Student: How does a binder grip a site where greasy leucines sit among charged lysines and a glutamate? It has to cover the nonpolar surface without burying a charge unpaired. My case is a nanobody against a response regulatory domain-containing protein from Niabella.

The target is: MKKDVLIIEDDNDTGYLVAYVLKGAHYEVRRGASASDLEFELSAKLPDVILLDIMLPDGNGIDLCRKIKKSKLTSHIPVIIMSAHQSGNLEAARADGFINKTFRIMEVIASVKRVC

The starting nanobody is: DVQLVESGGGSVQAGGSLRLSCAASGKTLRDLSFGWFRQAPGKEREGVAAGRFSGDRIYYADSVKGRFTVSLDNAENTVYLQMNSLKPEDTALYYCAADDEDILGYLNPKAYDYWGQGTQVTVSS

Co-folded model of the target and the binder:
């Protein structure tokens, strides 16, 4: 049974690349571009892992990660934060992993394997 | 804890309207996550409209967007579901639900701890 990865990333090129790499590694992939999309996808079907950009048009990925970890529906789902910059708030968000989008995007498979 | 009591169900013809009420006691609905859910015979319970009044928006299932509206009466600690342009497909037992936490997946019934007993809505063609 394939693991389901939910990618929340507003930059289409980055989202496409991450999805392409993960599909090549035989993951099922769903994509959203906003906090609103995250809400709809979690309301439909819970993924096995969430890749979550910090900078979203309608929210902050750090705050969303905190909400995911706080809710009994979603608290078990690993969250990997994606950022173009290093952030000092990652520990407070209780994220399960981190990917630097600028330099290390191709590590996405290893990061997902480590938390799944 | 929270007690939830739905009312306002009934039978209407297609195209008609109904307003459901969910009266709460024990806690203030404004401070909770809330949702309206429905279950037709032989189907799984599904989200209809849900959210949090204190700062978030209300999310609607695609099948009811533009026809159903949620509102809150703080003084009566009651949430309403105004259902317009009803269709036979809207026939179901409708439930009110609430949760203490600010959540994600508002339309997912598994996100909620508190549930009412349900009120039947029947829409005839």
């Amino acid at each position: 049974m394939k693991k389901d990865v939910l990618i929340i990333e507003d930059d289409n090129d980055t989202g496409y690349l991450v999805a392409y790499v993960l599909k090549g590694a035989h993951y099922e992939v769903r994509r959203g571009a906003s906090a609103s999309d995250l809400e709809f996808e979690l309301s439909a079907k819970l993924p096995d892992v969430i890749l979550l950009d910090i900078m979203l048009p309608d929210g902050n990925g750090i705050d969303l990660c905190r909400k995911i970890k706080k809710s009994k529906l979603t608290s078990h789902i690993p969250v990997i934060i994606m950022s173009a910059h290093q952030s000092g708030n990652l520990e407070a968000a209780r994220a399960d992993g981190f990917i630097n989008k600028t330099f290390r995007i191709m590590e996405v498979i290893a990061s997902v394997k480590r938390v799944c | 804890d929270v007690q939830l009591v739905e009312s306002g169900g009934g039978s209407v013809q297609a195209g008609g309207s109904l307003r459901l009420s969910c009266a709460a006691s024990g806690k203030t609905l404004r401070d909770l996550s809330f949702g309206w859910f429905r279950q037709a015979p032989g189907k799984e319970r599904e989200g209809v409209a849900a959210g949090r009044f204190s700062g978030d928006r209300i999310y609607y299932a695609d099948s009811v967007k533009g026809r159903f509206t949620v509102s809150l009466d703080n003084a009566e600690n009651t949430v309403y579901l105004q259902m317009n342009s009803l269709k036979p497909e809207d026939t179901a037992l409708y439930y009110c639900a609430a949760d203490d936490e600010d959540i994600l997946g508002y339309l997912n019934p598994k996100a909620y701890d508190y549930w009412g007993q349900g009120t039947q809505v029947t829409v005839s063609s």

Tutor: Every structure and binding verdict here comes from computation, with no experiment behind it. Numbering runs sequentially along each chain, not by an antibody scheme.

Most starting contacts come from the nanobody's CDR3 loop. Its L104 rests against target L42, K67 and I68, while the backbone of G105, Y106 and L107 hydrogen-bonds to target E39 and S43. Binder N108 and A111 cover target L73, and binder D102 and D113 form salt bridges with target K67 and K72, respectively.

Student: Gain, loss or no change from F34V, Y59V and E101D together?

Tutor: A predicted gain, so this variant becomes the current lead. Binder E101 only grazes target K70, whereas the shorter D101 makes a salt bridge with target K72 and hydrogen-bonds to its backbone. In CDR2, V59 gives up most of the tyrosine's contact with target E39, and R57 now lies near the like-charged target K67. Position 34, in CDR1, has no steady contact either way. The aspartate is a plausible cause, but the three substitutions arrive together.

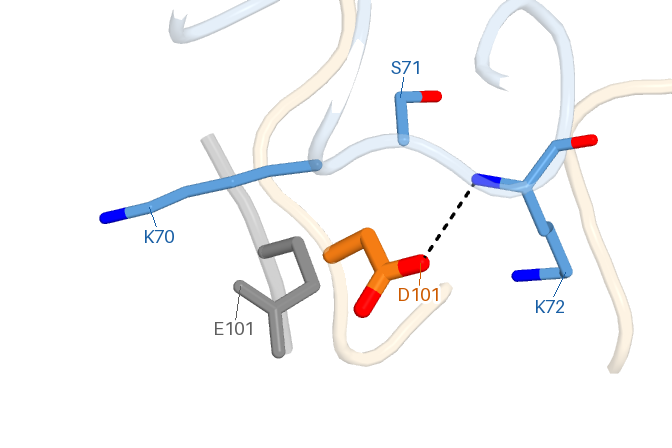
E101D is shown with target K70, S71 and K72, with the old side chain gray, the new one orange and target residues blue. Dashes in these pictures mark polar contacts in a single prediction; the text counts only contacts that most of the models share.

Student: Assuming the D99S variant were built, would it beat the current lead at binding the target?

Tutor: Most likely yes, by the prediction, and S99 is carried forward. In CDR3, D99 forms a salt bridge with target K72, while serine makes no lasting contact, so the contacts alone don't explain the gain. Perhaps, with binder D101 and D113 already near that lysine, another carboxylate crowds in too much negative charge.

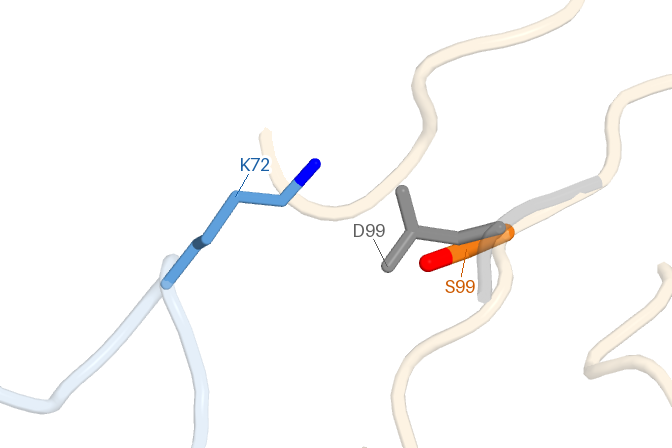
D99S is shown beside target K72.

Student: Is D101N likely to make the binder stickier toward the target?

Tutor: No, it is predicted to be far less sticky. D101 lies against target K72 and hydrogen-bonds to its backbone, while asparagine hardly reaches it. The two side chains are similar in size, which suggests that the charged carboxylate matters.

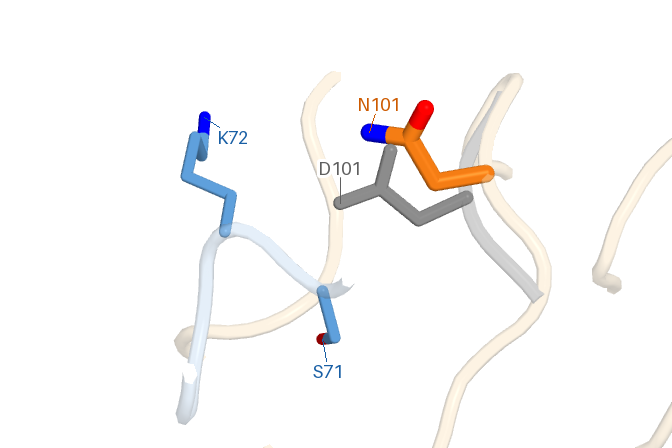
D101N is shown with target S71 and K72.

Student: Is combining G105N, Y106N and D113N harmful or helpful?

Tutor: Very harmful, apparently, going by the model. In the current lead, the backbone at 105 and 106 bonds to target E39, that of 106 also bonds to target S43, and D113 pairs with target K72. The variant cannot be placed reliably on the target, so its contacts are unknown and no single substitution takes the blame.

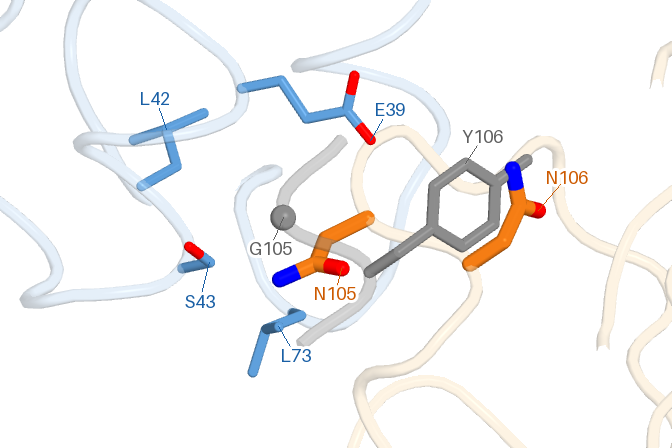
G105N and Y106N are shown with target E39, L42, S43 and L73.

Student: Does L107Q make this binder stickier to the target?

Tutor: No, much less sticky in the prediction. Leucine and glutamine make the same backbone hydrogen bond to target S43, so the contacts offer no explanation. The leucine may support the loop's shape through nonpolar packing that a polar amide cannot supply.

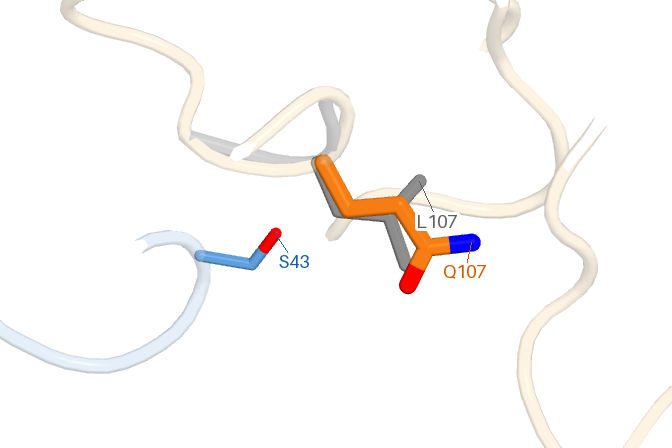
L107Q is shown beside target S43.

Student: Gain, loss or no change from A111S?

Tutor: A large computed loss. The binder's alanine sits against target L73, and with serine there is no trustworthy bound arrangement. A hydroxyl may be costly to strip of water and press against a leucine side chain, which offers no hydrogen bond in return.

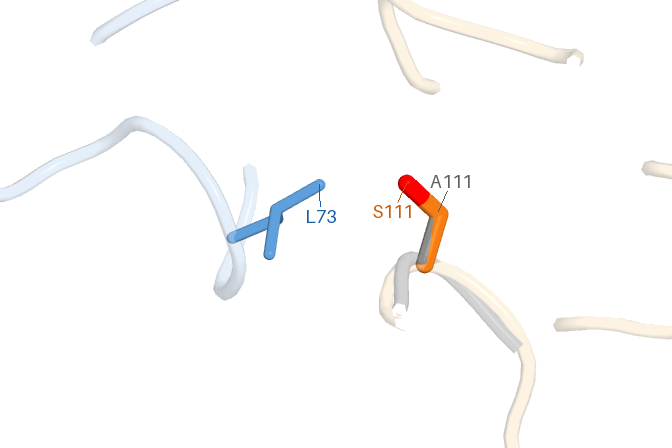
A111S is shown beside target L73.

Student: If the I103N variant were built, would it outbind the current lead?

Tutor: Probably not; it is expected to fall short. Binder I103 only brushes target E39, K67 and L73, while asparagine gains a hydrogen bond to target S71. That bond may not repay the loss of the amide's bonds to water, or of a nonpolar side chain within CDR3.

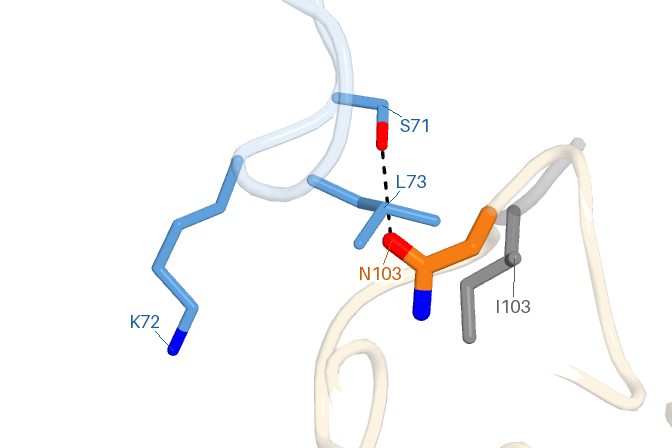
I103N is shown with target S71, K72 and L73.

Student: Are D101T, D102T and A111Y together likely to make the binder stickier?

Tutor: No, likely far less sticky, with no dependable placement in the model. The substitutions remove the aspartates that engage target K72 and K67, and put a large ring where alanine meets target L73. Lost charge and crowding are both plausible, but this variant cannot separate them.

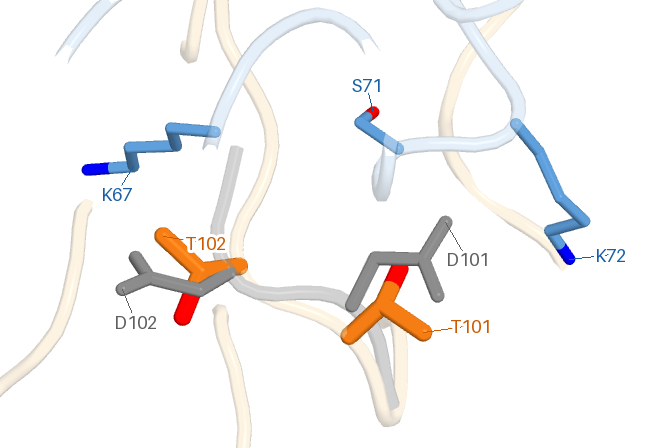
D101T and D102T are shown with target K67, S71 and K72, with the variant laid onto the earlier design's pose.

Student: Is G105P harmful or helpful?

Tutor: Severely harmful, the prediction suggests. The backbone of binder G105 hydrogen-bonds to target E39, and the proline variant finds no convincing fit. Proline lacks a backbone amide hydrogen and restricts how the loop can bend, and either could spoil this contact.

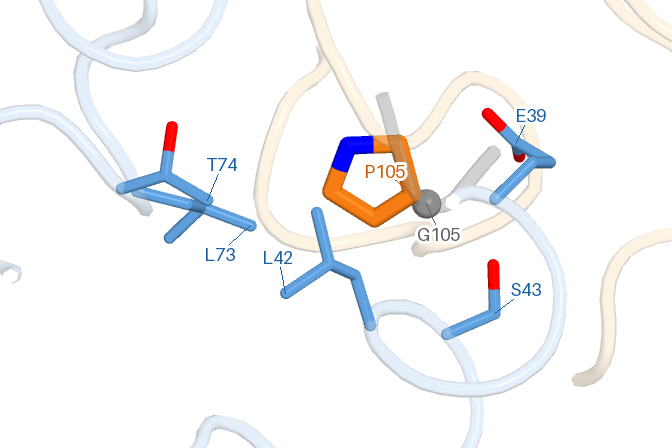
G105P is shown with target E39, L42, S43, L73 and T74.

Student: Does A111M make this binder stickier?

Tutor: No, it is modelled as far less sticky. Methionine reaches target L46 and T74 as well as the L73 that alanine touches, and binder D101 picks up target S71. However, binder N108 loses its packing against L73, so the longer side chain may disturb its neighbour. More contacts need not mean a better fit.

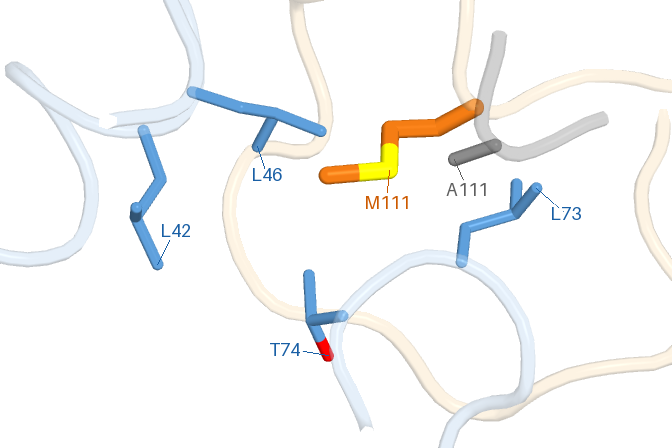
A111M is shown with target L42, L46, L73 and T74.

Student: Gain, loss or no change from N108L?

Tutor: A large predicted loss. Binder N108 hydrogen-bonds to the backbone of target L42 and nestles against S43 and L73, while the variant has no credible docked position. Leucine has similar bulk but no side-chain amide, so that hydrogen bond probably matters despite the greasy surroundings.

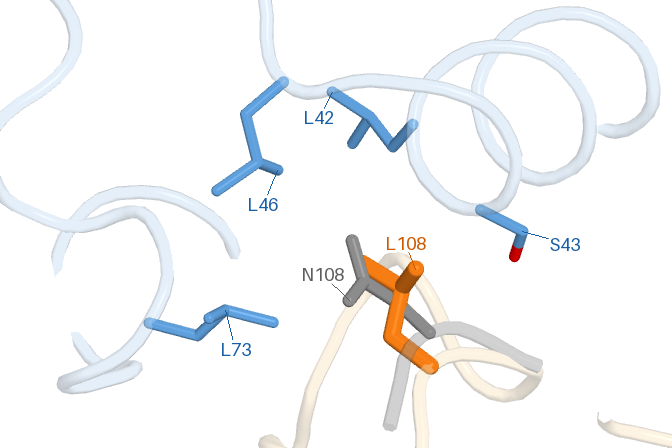
N108L is shown with target L42, S43, L46 and L73.

Student: Assuming a variant with D101E, I103E and N108L were built, would it beat the current lead?

Tutor: Probably not; it is predicted to fall far short, and where it would sit is uncertain. It alters the binder side chains that bond to the backbones of target K72 and L42, and adds a charge at the lightly contacting position 103. N108L alone does comparable damage, so this says little about either glutamate.

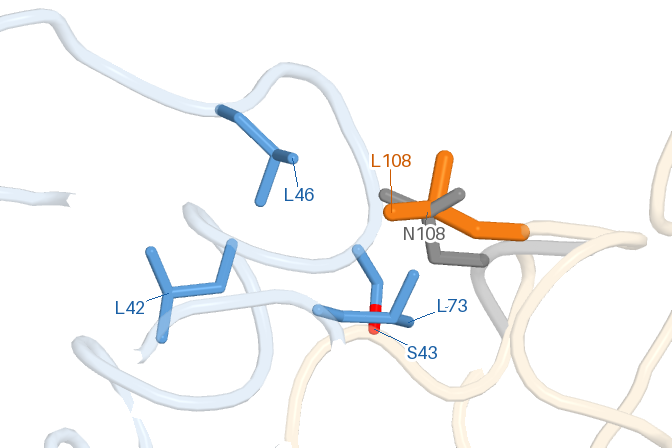
The N108L substitution of this variant is shown with target L42, S43, L46 and L73.

Student: Are D101R, L104A and N108G likely to make the binder stickier?

Tutor: No, the computation makes it much less sticky and settles on no reliable complex. Arginine brings positive charge to the position facing target K72, alanine trims the leucine lying against target K67 and I68, and glycine removes the amide that bonds to target L42. Any of these could contribute.

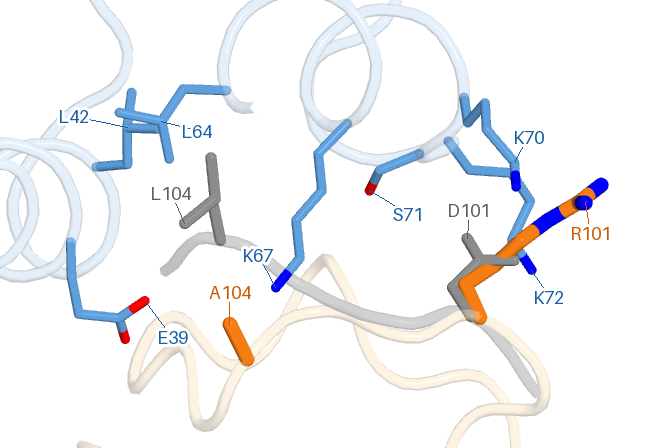
L104A and D101R are shown laid onto the earlier design's pose, with target residues including L42, L64, K67 and K72.

Student: Is L107E harmful or helpful?

Tutor: Very harmful, by the prediction. Binder L107 bonds to target S43 through its backbone, and the glutamate variant cannot be positioned with confidence. Since neutral glutamine also fares badly, losing the nonpolar side chain is a likelier common cause than charge alone.

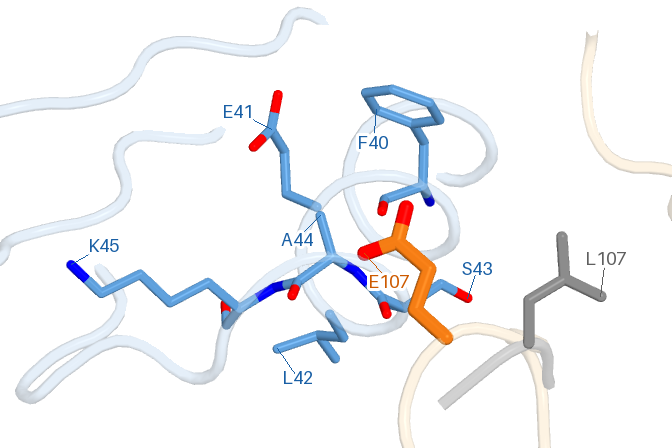
L107E is shown laid onto the earlier design's pose, with target F40 through K45.

Student: Does Y106L make this binder stickier to the target?

Tutor: Yes, stickier in the model, and it becomes the current lead. Leucine keeps the backbone hydrogen bonds to target E39 and S43 and still leans on E39. Those unchanged contacts don't account for the gain, though they suggest the aromatic ring and its hydroxyl are dispensable.

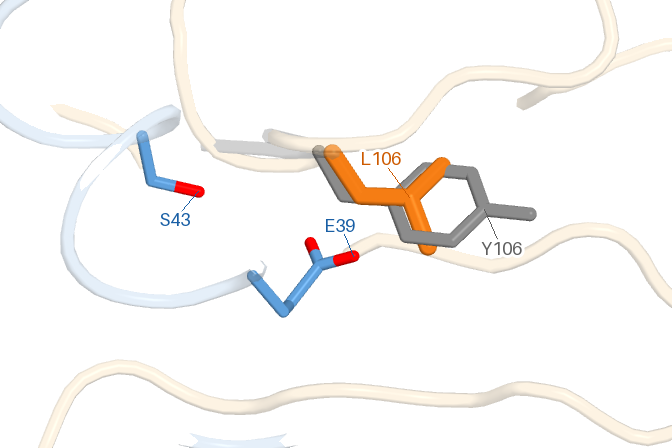
Y106L is shown with target E39 and S43.

Student: Gain, loss or no change from I58T?

Tutor: Essentially no predicted change, so the current lead keeps I58. Neither side chain at this CDR2 position makes steady contact with the target, which may be why the swap matters little.

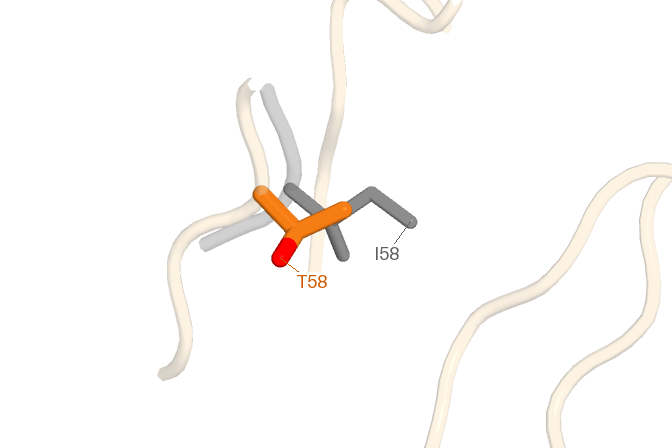
I58T is shown with no target residue close enough to be drawn.

Student: If the D101E variant were built, would it beat the current lead?

Tutor: Probably not; its predicted binding falls short. Glutamate keeps the hydrogen bond to the backbone of target K72, adds one to S71 and packs against both, while binder L104 gains contact with target L42. These additions don't explain the loss, although the longer, more flexible side chain may cost more to hold in place.

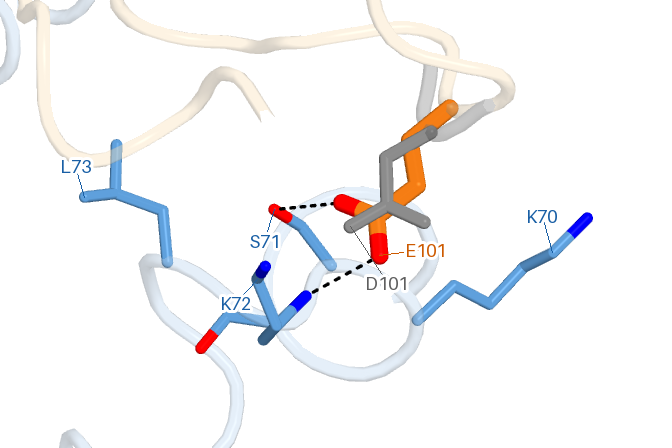
D101E is shown with target K70, S71, K72 and L73.

Student: Which design comes out best overall?

Tutor: The one carrying F34V, Y59V, D99S, E101D and Y106L. It is predicted to bind far better than the start, and its interface is modelled with confidence.

Its sequence is: DVQLVESGGGSVQAGGSLRLSCAASGKTLRDLSVGWFRQAPGKEREGVAAGRFSGDRIVYADSVKGRFTVSLDNAENTVYLQMNSLKPEDTALYYCAASDDDILGLLNPKAYDYWGQGTQVTVSS

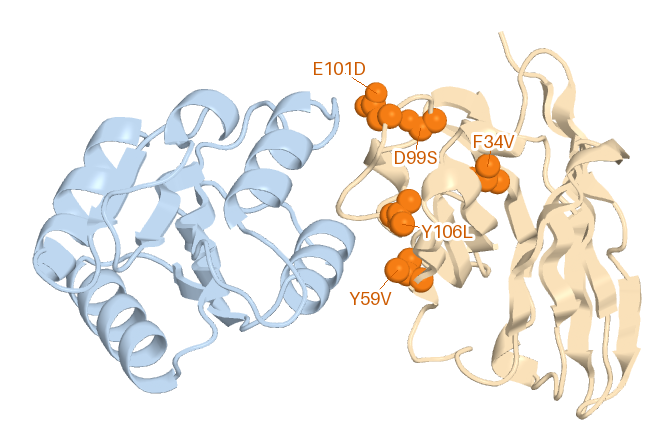
The whole final complex is shown with the target pale blue, the binder pale orange and the side chains that differ from the start as orange spheres.

Student: So what does this target want from a binder?

Tutor: The predictions favor a CDR3 that meets the target's lysines with well-placed acids and its nonpolar patches with fitted hydrocarbon side chains. At binder position 101, aspartate does better than glutamate or asparagine. Binder D102 and D113 pair with target K67 and K72, and L104 covers target L64, K67 and I68, though none of those three is tested alone. More acid is not always better, since serine beats aspartate at 99.

The binder's backbone from 105 to 107 holds target E39 and S43, with glycine favored at 105 and leucine at 106 and 107. In CDR2, R57 and V59 also meet E39. Beside target L73, the predictions favor asparagine at 108, bonding to the backbone of target L42, and a small, nonpolar alanine at 111.

They argue against proline at 105, polar replacements at 103 or 107, leucine at 108, and either a hydroxyl or extra bulk at 111, even where a substitution adds contacts.